Scientist: The target is an FYR N-terminal domain-containing protein from Mucorineae, and the site spans strands, loops and one side of a helix.

Target sequence: MDRTVVYDRPAFHNQRYIYPVGYKVKKWYRSMVDPKSDTQYICEILDGGQEPIFRLEADDNPGDVYLGPTPTTVWTIAVRRAFAIRNMDYGHNPVGPDFFGLRKNTIAKMIQDLPNANKCKNYIWQTFKIGTTGKTARGKIFRSEDEKEMN

Starting nanobody: QVQLQESGGGSVQAGGSLKLSCAASGRTLRIVRMGWFRQAPGQDREFVATILIDGTTKYADSVKGRFTISRDNAKNTGYLQMNSLKPEDTAVYYCAANTLSVVVTGDDFDYWGQGTQVTVSS

Co-folded model of the target and the binder:
């Protein structure tokens, strides 16, 4: 699956995140349709022209696709629906970039390794610790745990 | 504000084909979903097809295999290719669309066209 950095349109990154078109991850979370279940949510970033589009679809509710201007707006709806069927109120908005996996160091490193990532002029480059598994580095350790493998 | 204008309607014999177009115009356009609906006399408006900006499509069972929805994102134009037309396809066909100003969910469309008549004779 090809992930494309859009560096020539400023809405496709900010100081903390790059939003590659074709980015896709799955996240386990509470179901919006069955109060006793979790399901996988497909989180995807699409090319909306001047801005990215954040796409969310639950595996157990196929065809009910959420499209929004930020990862937080789409996840806010999903979280509130999941809590509503359990007769609960979710009092805070979710941290959408976290729910999209964008805050994971392994994913951030992978995105920075994409072609043209260094051309995102407002993005503040992050330095990651690199593990010593098969590589010569300054003795630094890459993050050792990631329950969900990207790719 | 987005405005939608359908074209391509008309009369055709059963078994024939028509291609509908829906041209979107407005300020800043990012049409994230386009859809086609139809309404026959005395009937409720019914879903025909949708296409998302990523090319994902959905069709009503009554048109699968005969109708193809497509879009040209550069022109902000949607299309409905209708093949193997039947008299029961006779209806006013409406284009519908969403922009990204709010989260798009379900069958809730923000903008609607005026409709174009399709008549299929036996």

Colleague: All structures and binding effects here are computed, and would need experiments to confirm them. Numbering is sequential along each chain, without an antibody scheme, and every mutation is in the binder.

Scientist: Explain what Arg30→Ser, Val103→Ile, Val104→Ala and Thr105→Pro do to binding.

Colleague: They enhance predicted binding, making this design the current lead. In CDR1, Ser30 keeps the hydrogen bond to target Gly48 but loses arginine's packing. CDR3 shifts register: position 103 leaves the target helix and takes over backbone pairing with target Leu67 from 104. Ala104 now meets target Tyr66, and Pro105 covers target Asp64 through Tyr66. Binder Lys58 also gains a salt bridge to target Asp64. No single mutation can take the credit.

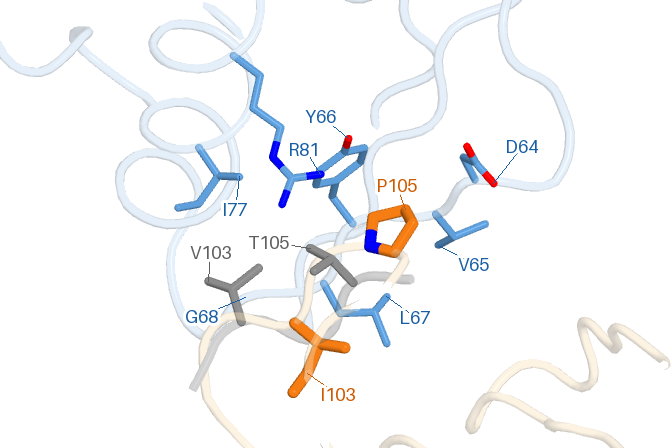
Val103→Ile and Thr105→Pro near target Tyr66 and Leu67, with old side chains gray, new ones orange and target residues blue. Dashes in these pictures mark polar contacts in a single prediction; only those that persist from model to model count as bonds in the text.

Scientist: Is the Pro105→His design worse at binding than the current lead?

Colleague: Yes, it is predicted to be far worse. Proline rests against target Asp64, Val65 and Tyr66, while the histidine design has no reliable placement. Proline's compact, rigid ring may help shape the loop.

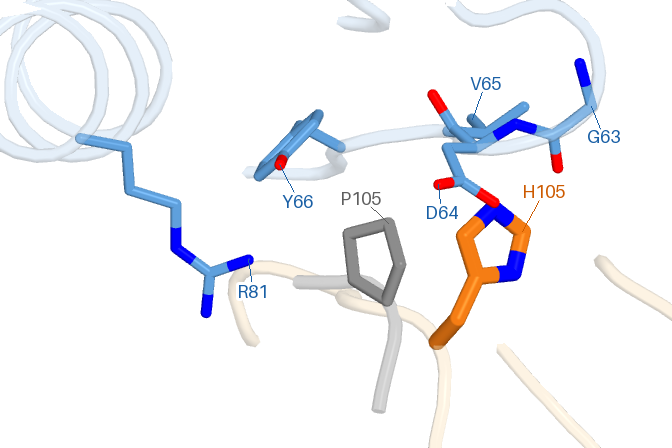
Pro105→His, overlaid on the earlier pose, near target Asp64, Val65 and Tyr66.

Scientist: Do Asp54→Ser and Thr56→Ser make it bind better?

Colleague: No, predicted binding falls sharply. In CDR2, Asp54 forms a salt bridge with target Arg55, and Thr56 hydrogen-bonds to it. Losing the charge may matter, but the new arrangement is uncertain.

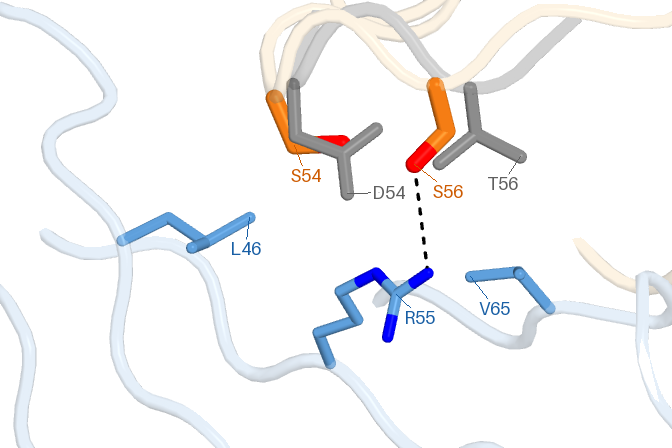
Asp54→Ser and Thr56→Ser beside target Leu46, Arg55 and Val65.

Scientist: Briefly, Ile103→Val with Pro105→Ile?

Colleague: They greatly impair modelled binding. Ile103 pairs with target Leu67 and Pro105 sits against the preceding residues, but their replacements cannot be placed dependably. Losing proline is a plausible cause.

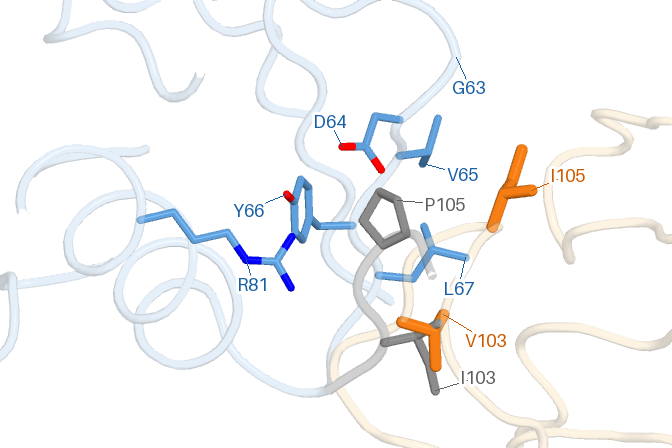
Pro105→Ile and Ile103→Val along target Gly63 through Leu67.

Scientist: Can you tell me whether Lys58→Arg with Pro105→Asn improves or worsens binding?

Colleague: It worsens predicted binding considerably. Binder Lys58 and Pro105 both contact target Asp64. Arginine preserves the charge, so suspicion leans toward the proline change, though there is no trustworthy pose to check.

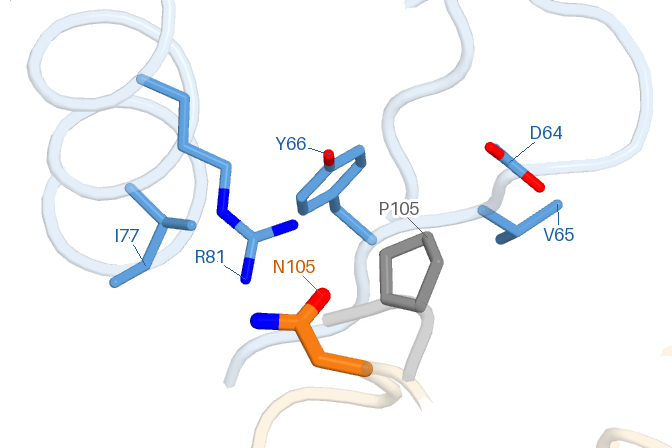
Pro105→Asn, superimposed on the earlier pose, near target Asp64 and Tyr66.

Scientist: What does Asp107→Val do to binding?

Colleague: It greatly enhances predicted binding and joins the current lead. This CDR3 aspartate only grazes target Arg81, and valine brushes target Ile77 and Arg81. Elsewhere, Pro105's backbone gains a hydrogen bond to target Arg81, and binder Ile103 and Thr56 settle against target Leu67 and Val65, respectively, though some other packing is lost. The benefit may be indirect, through better seating of the loop.

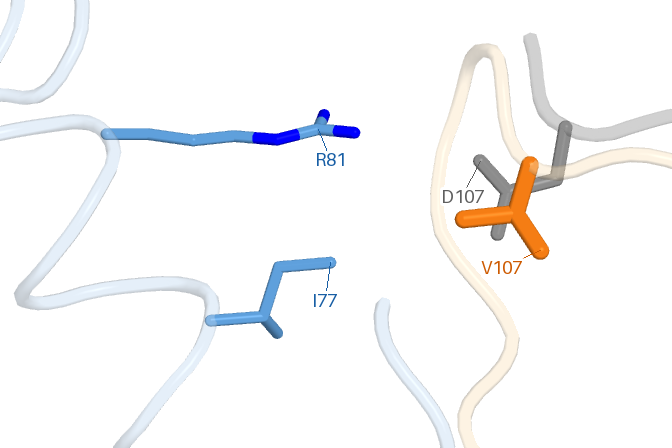
Asp107→Val beside target Ile77 and Arg81.

Scientist: Is a design with Thr28→Val, Val32→Ile, Ala104→Ser and Pro105→Leu worse at binding?

Colleague: Yes, much worse in the predictions, with no clear bound arrangement. In the current lead, Thr28 and Val32 make little contact, whereas Ala104 and Pro105 both lie against target Tyr66. That points tentatively to the CDR3 mutations.

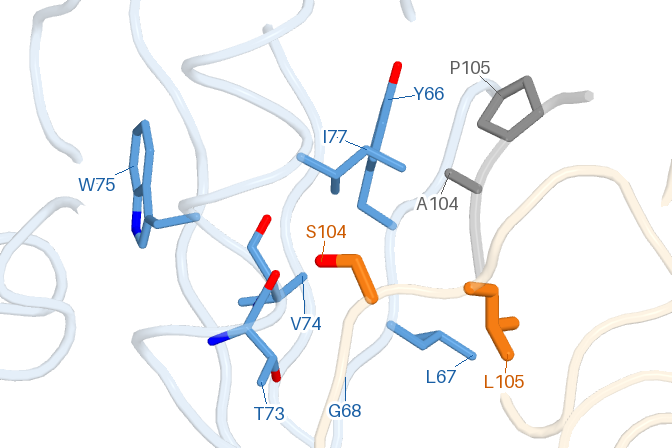
Pro105→Leu and Ala104→Ser, overlaid on the earlier pose, near target Tyr66 and Ile77.

Scientist: Quick question: does Asp54→Ala make it bind better?

Colleague: No, it is expected to bind far worse. Alanine gives up both the salt bridge and the packing with target Arg55, and only skims target Leu46. This lone mutation suggests that the charge pair matters.

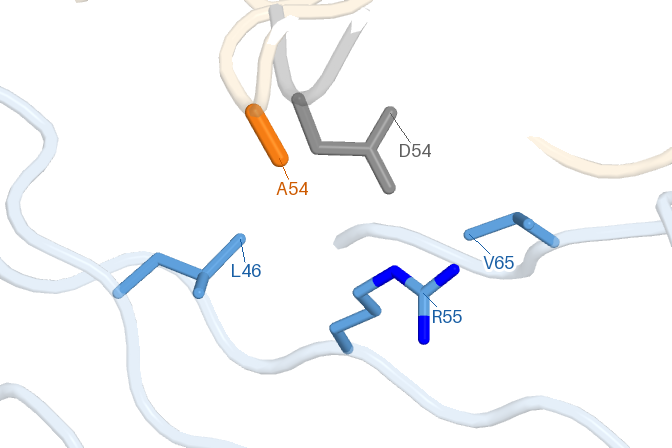
Asp54→Ala near target Leu46 and Arg55.

Scientist: In brief, Ile103→Val and binding?

Colleague: Essentially no predicted effect, so the current lead stays. Valine loses packing against target Leu67 but keeps the backbone hydrogen bond, so isoleucine's extra carbon seems dispensable. That also implicates Pro105→Ile in the earlier pair.

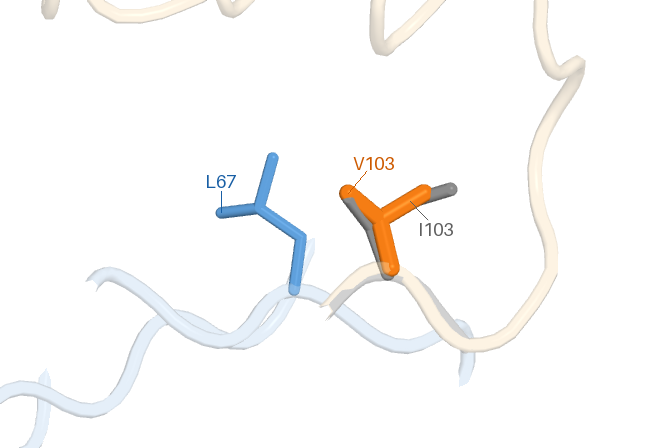
Ile103→Val beside target Leu67.

Scientist: Does Ile53→Thr improve or worsen binding?

Colleague: It worsens computed binding. The binder's Ile53, in CDR2, nestles against the target's own Ile53. Smaller, polar threonine makes only glancing contact with target Ile53 and Leu67, probably a poorer match for this hydrophobic patch.

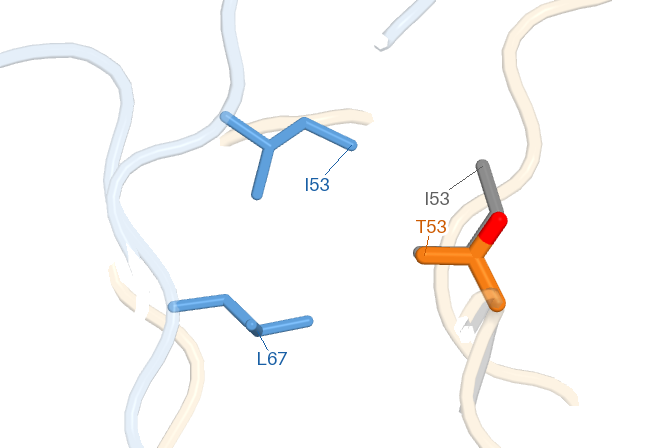
Binder Ile53→Thr beside target Ile53 and Leu67.

Scientist: Explain what Leu29→Tyr and Thr99→Arg do to binding.

Colleague: They enhance predicted binding, and both enter the current lead. In CDR1, the larger Tyr29 reaches target Gln50, where leucine has no lasting contact, and Val32 gains packing against target Ile53 and Leu67. CDR3 position 99 makes no consistent contact either way, though an indirect contribution remains possible.

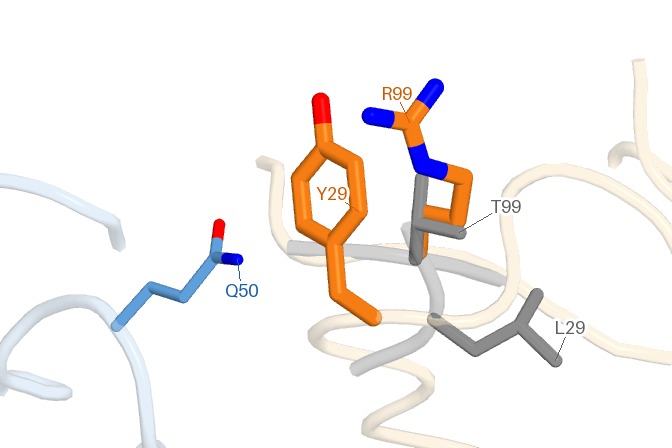
Leu29→Tyr and Thr99→Arg, shown with target Gln50.

Scientist: Is binding worse with Ser101→Tyr, Ile103→Val, Ala104→Val and Pro105→Asn?

Colleague: Yes, it is predicted to be far worse. This CDR3 stretch follows target Tyr66 through Pro69 in the current lead, but the mutated design finds no convincing fit. Added bulk or the missing proline could be responsible.

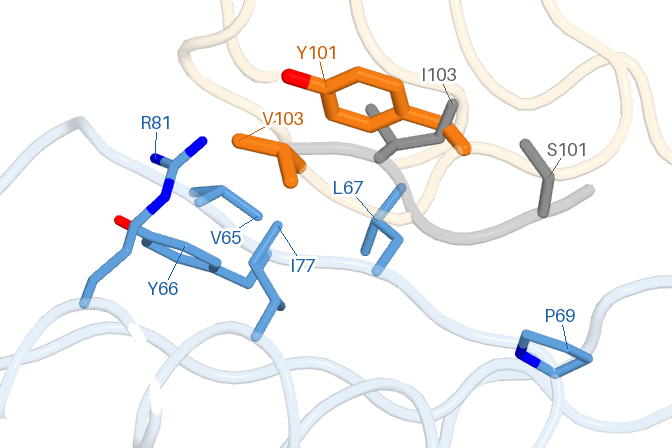
Ile103→Val and Ser101→Tyr, superimposed on the earlier pose, near target Leu67 and Pro69.

Scientist: Do Ser30→Thr, Leu100→Phe, Ile103→Phe and Pro105→Ser make it bind better?

Colleague: No, modelled binding drops steeply, and the pose shifts. Binder position 30 loses its hydrogen bond, now to target Glu51, and Phe100 lacks leucine's packing with target Glu51 and Ile53. Phe103 retains only the backbone pairing, while Ser105 trades target Asp64, Tyr66 and Arg81 for hydrogen bonds to target Gly63 and Val65. The aromatic rings may fit poorly, but the effects cannot be separated.

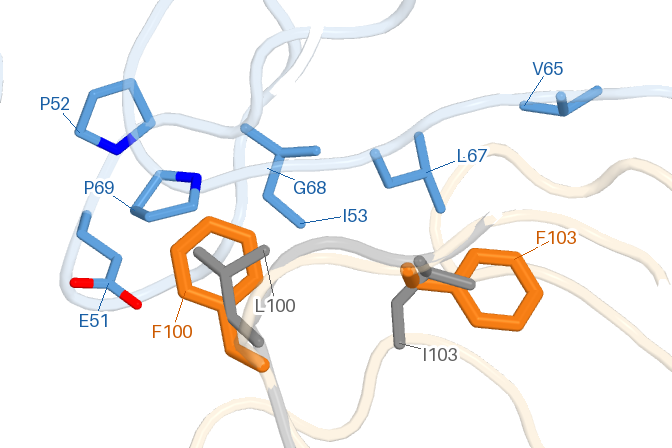
Leu100→Phe and Ile103→Phe near target Ile53, Leu67 and Pro69.

Scientist: Briefly, Tyr29→Lys, Ser101→His, Val102→Ala and Ile103→Ala?

Colleague: They strongly impair predicted binding. Lys29 scarcely reaches target Gln50, and position 101 stays peripheral. Ala102 loses valine's snug contact with target Thr73 and Ile77, while Ala103 keeps only its backbone bond to target Leu67. The combined loss of packing may explain it.

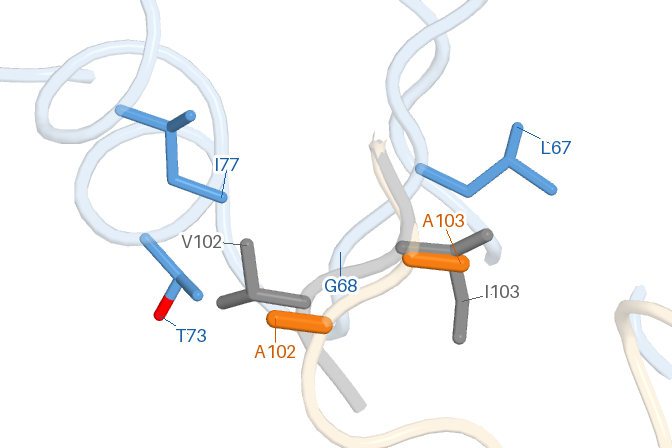
Val102→Ala and Ile103→Ala near target Leu67, Thr73 and Ile77.

Scientist: Can you tell me whether Tyr29→Ser with Lys58→Asn improves or worsens binding?

Colleague: Neither; the prediction looks neutral, and the current lead stays. Ser29 loses contact with target Gln50. Asn58 exchanges the salt bridge to target Asp64 for a hydrogen bond to target Gly63's backbone. Either that compensates, or the lost contacts matter little.

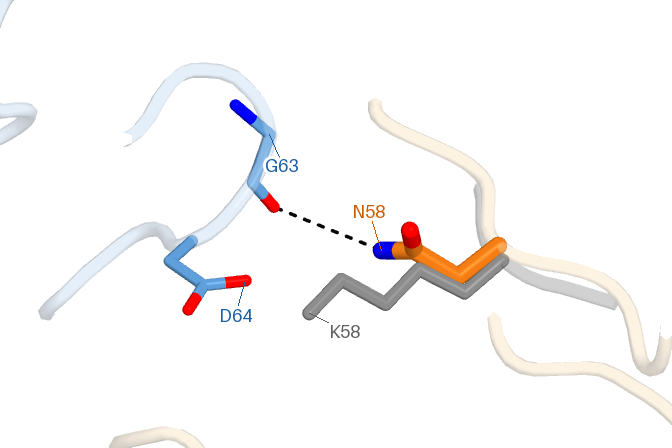
Lys58→Asn beside target Gly63 and Asp64.

Scientist: Which design comes out best overall?

Colleague: The one carrying Leu29→Tyr, Arg30→Ser, Thr99→Arg, Val103→Ile, Val104→Ala, Thr105→Pro and Asp107→Val. It is predicted to bind far better than the start, with a confidently modelled interface.

Final sequence: QVQLQESGGGSVQAGGSLKLSCAASGRTYSIVRMGWFRQAPGQDREFVATILIDGTTKYADSVKGRFTISRDNAKNTGYLQMNSLKPEDTAVYYCAANRLSVIAPGVDFDYWGQGTQVTVSS

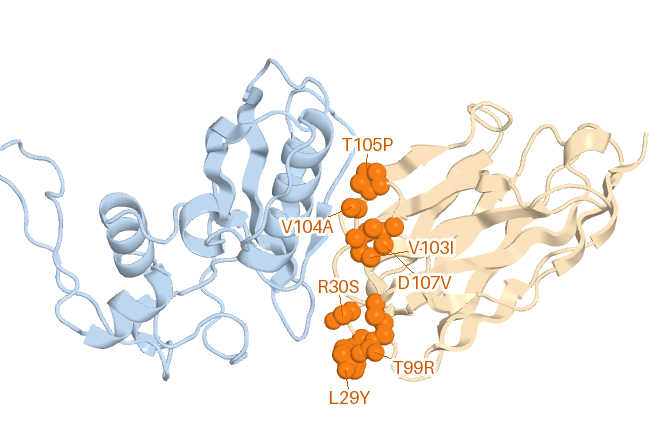
The final complex, with the target pale blue, the binder pale orange and side chains that differ from the start as orange spheres.

Scientist: What does this target want from a binder?

Colleague: The predictions favor a CDR3 that pairs its backbone with target Leu67 through position 103, where isoleucine or valine serves. They favor proline at 105, beside target Tyr66 and Arg81, and valine over aspartate at 107. In CDR2, they favor acidic Asp54 facing target Arg55, and hydrophobic Ile53 against the target's Ile53.

Nonpolar binder residues Leu100, Val102 and Ala104 add packing, although their individual worth is not isolated, and positions 29 and 58 appear more tolerant. The changes to avoid are removing the charge at 54, making 53 small and polar, and replacing Pro105: every design that gives up that proline is predicted to bind far worse.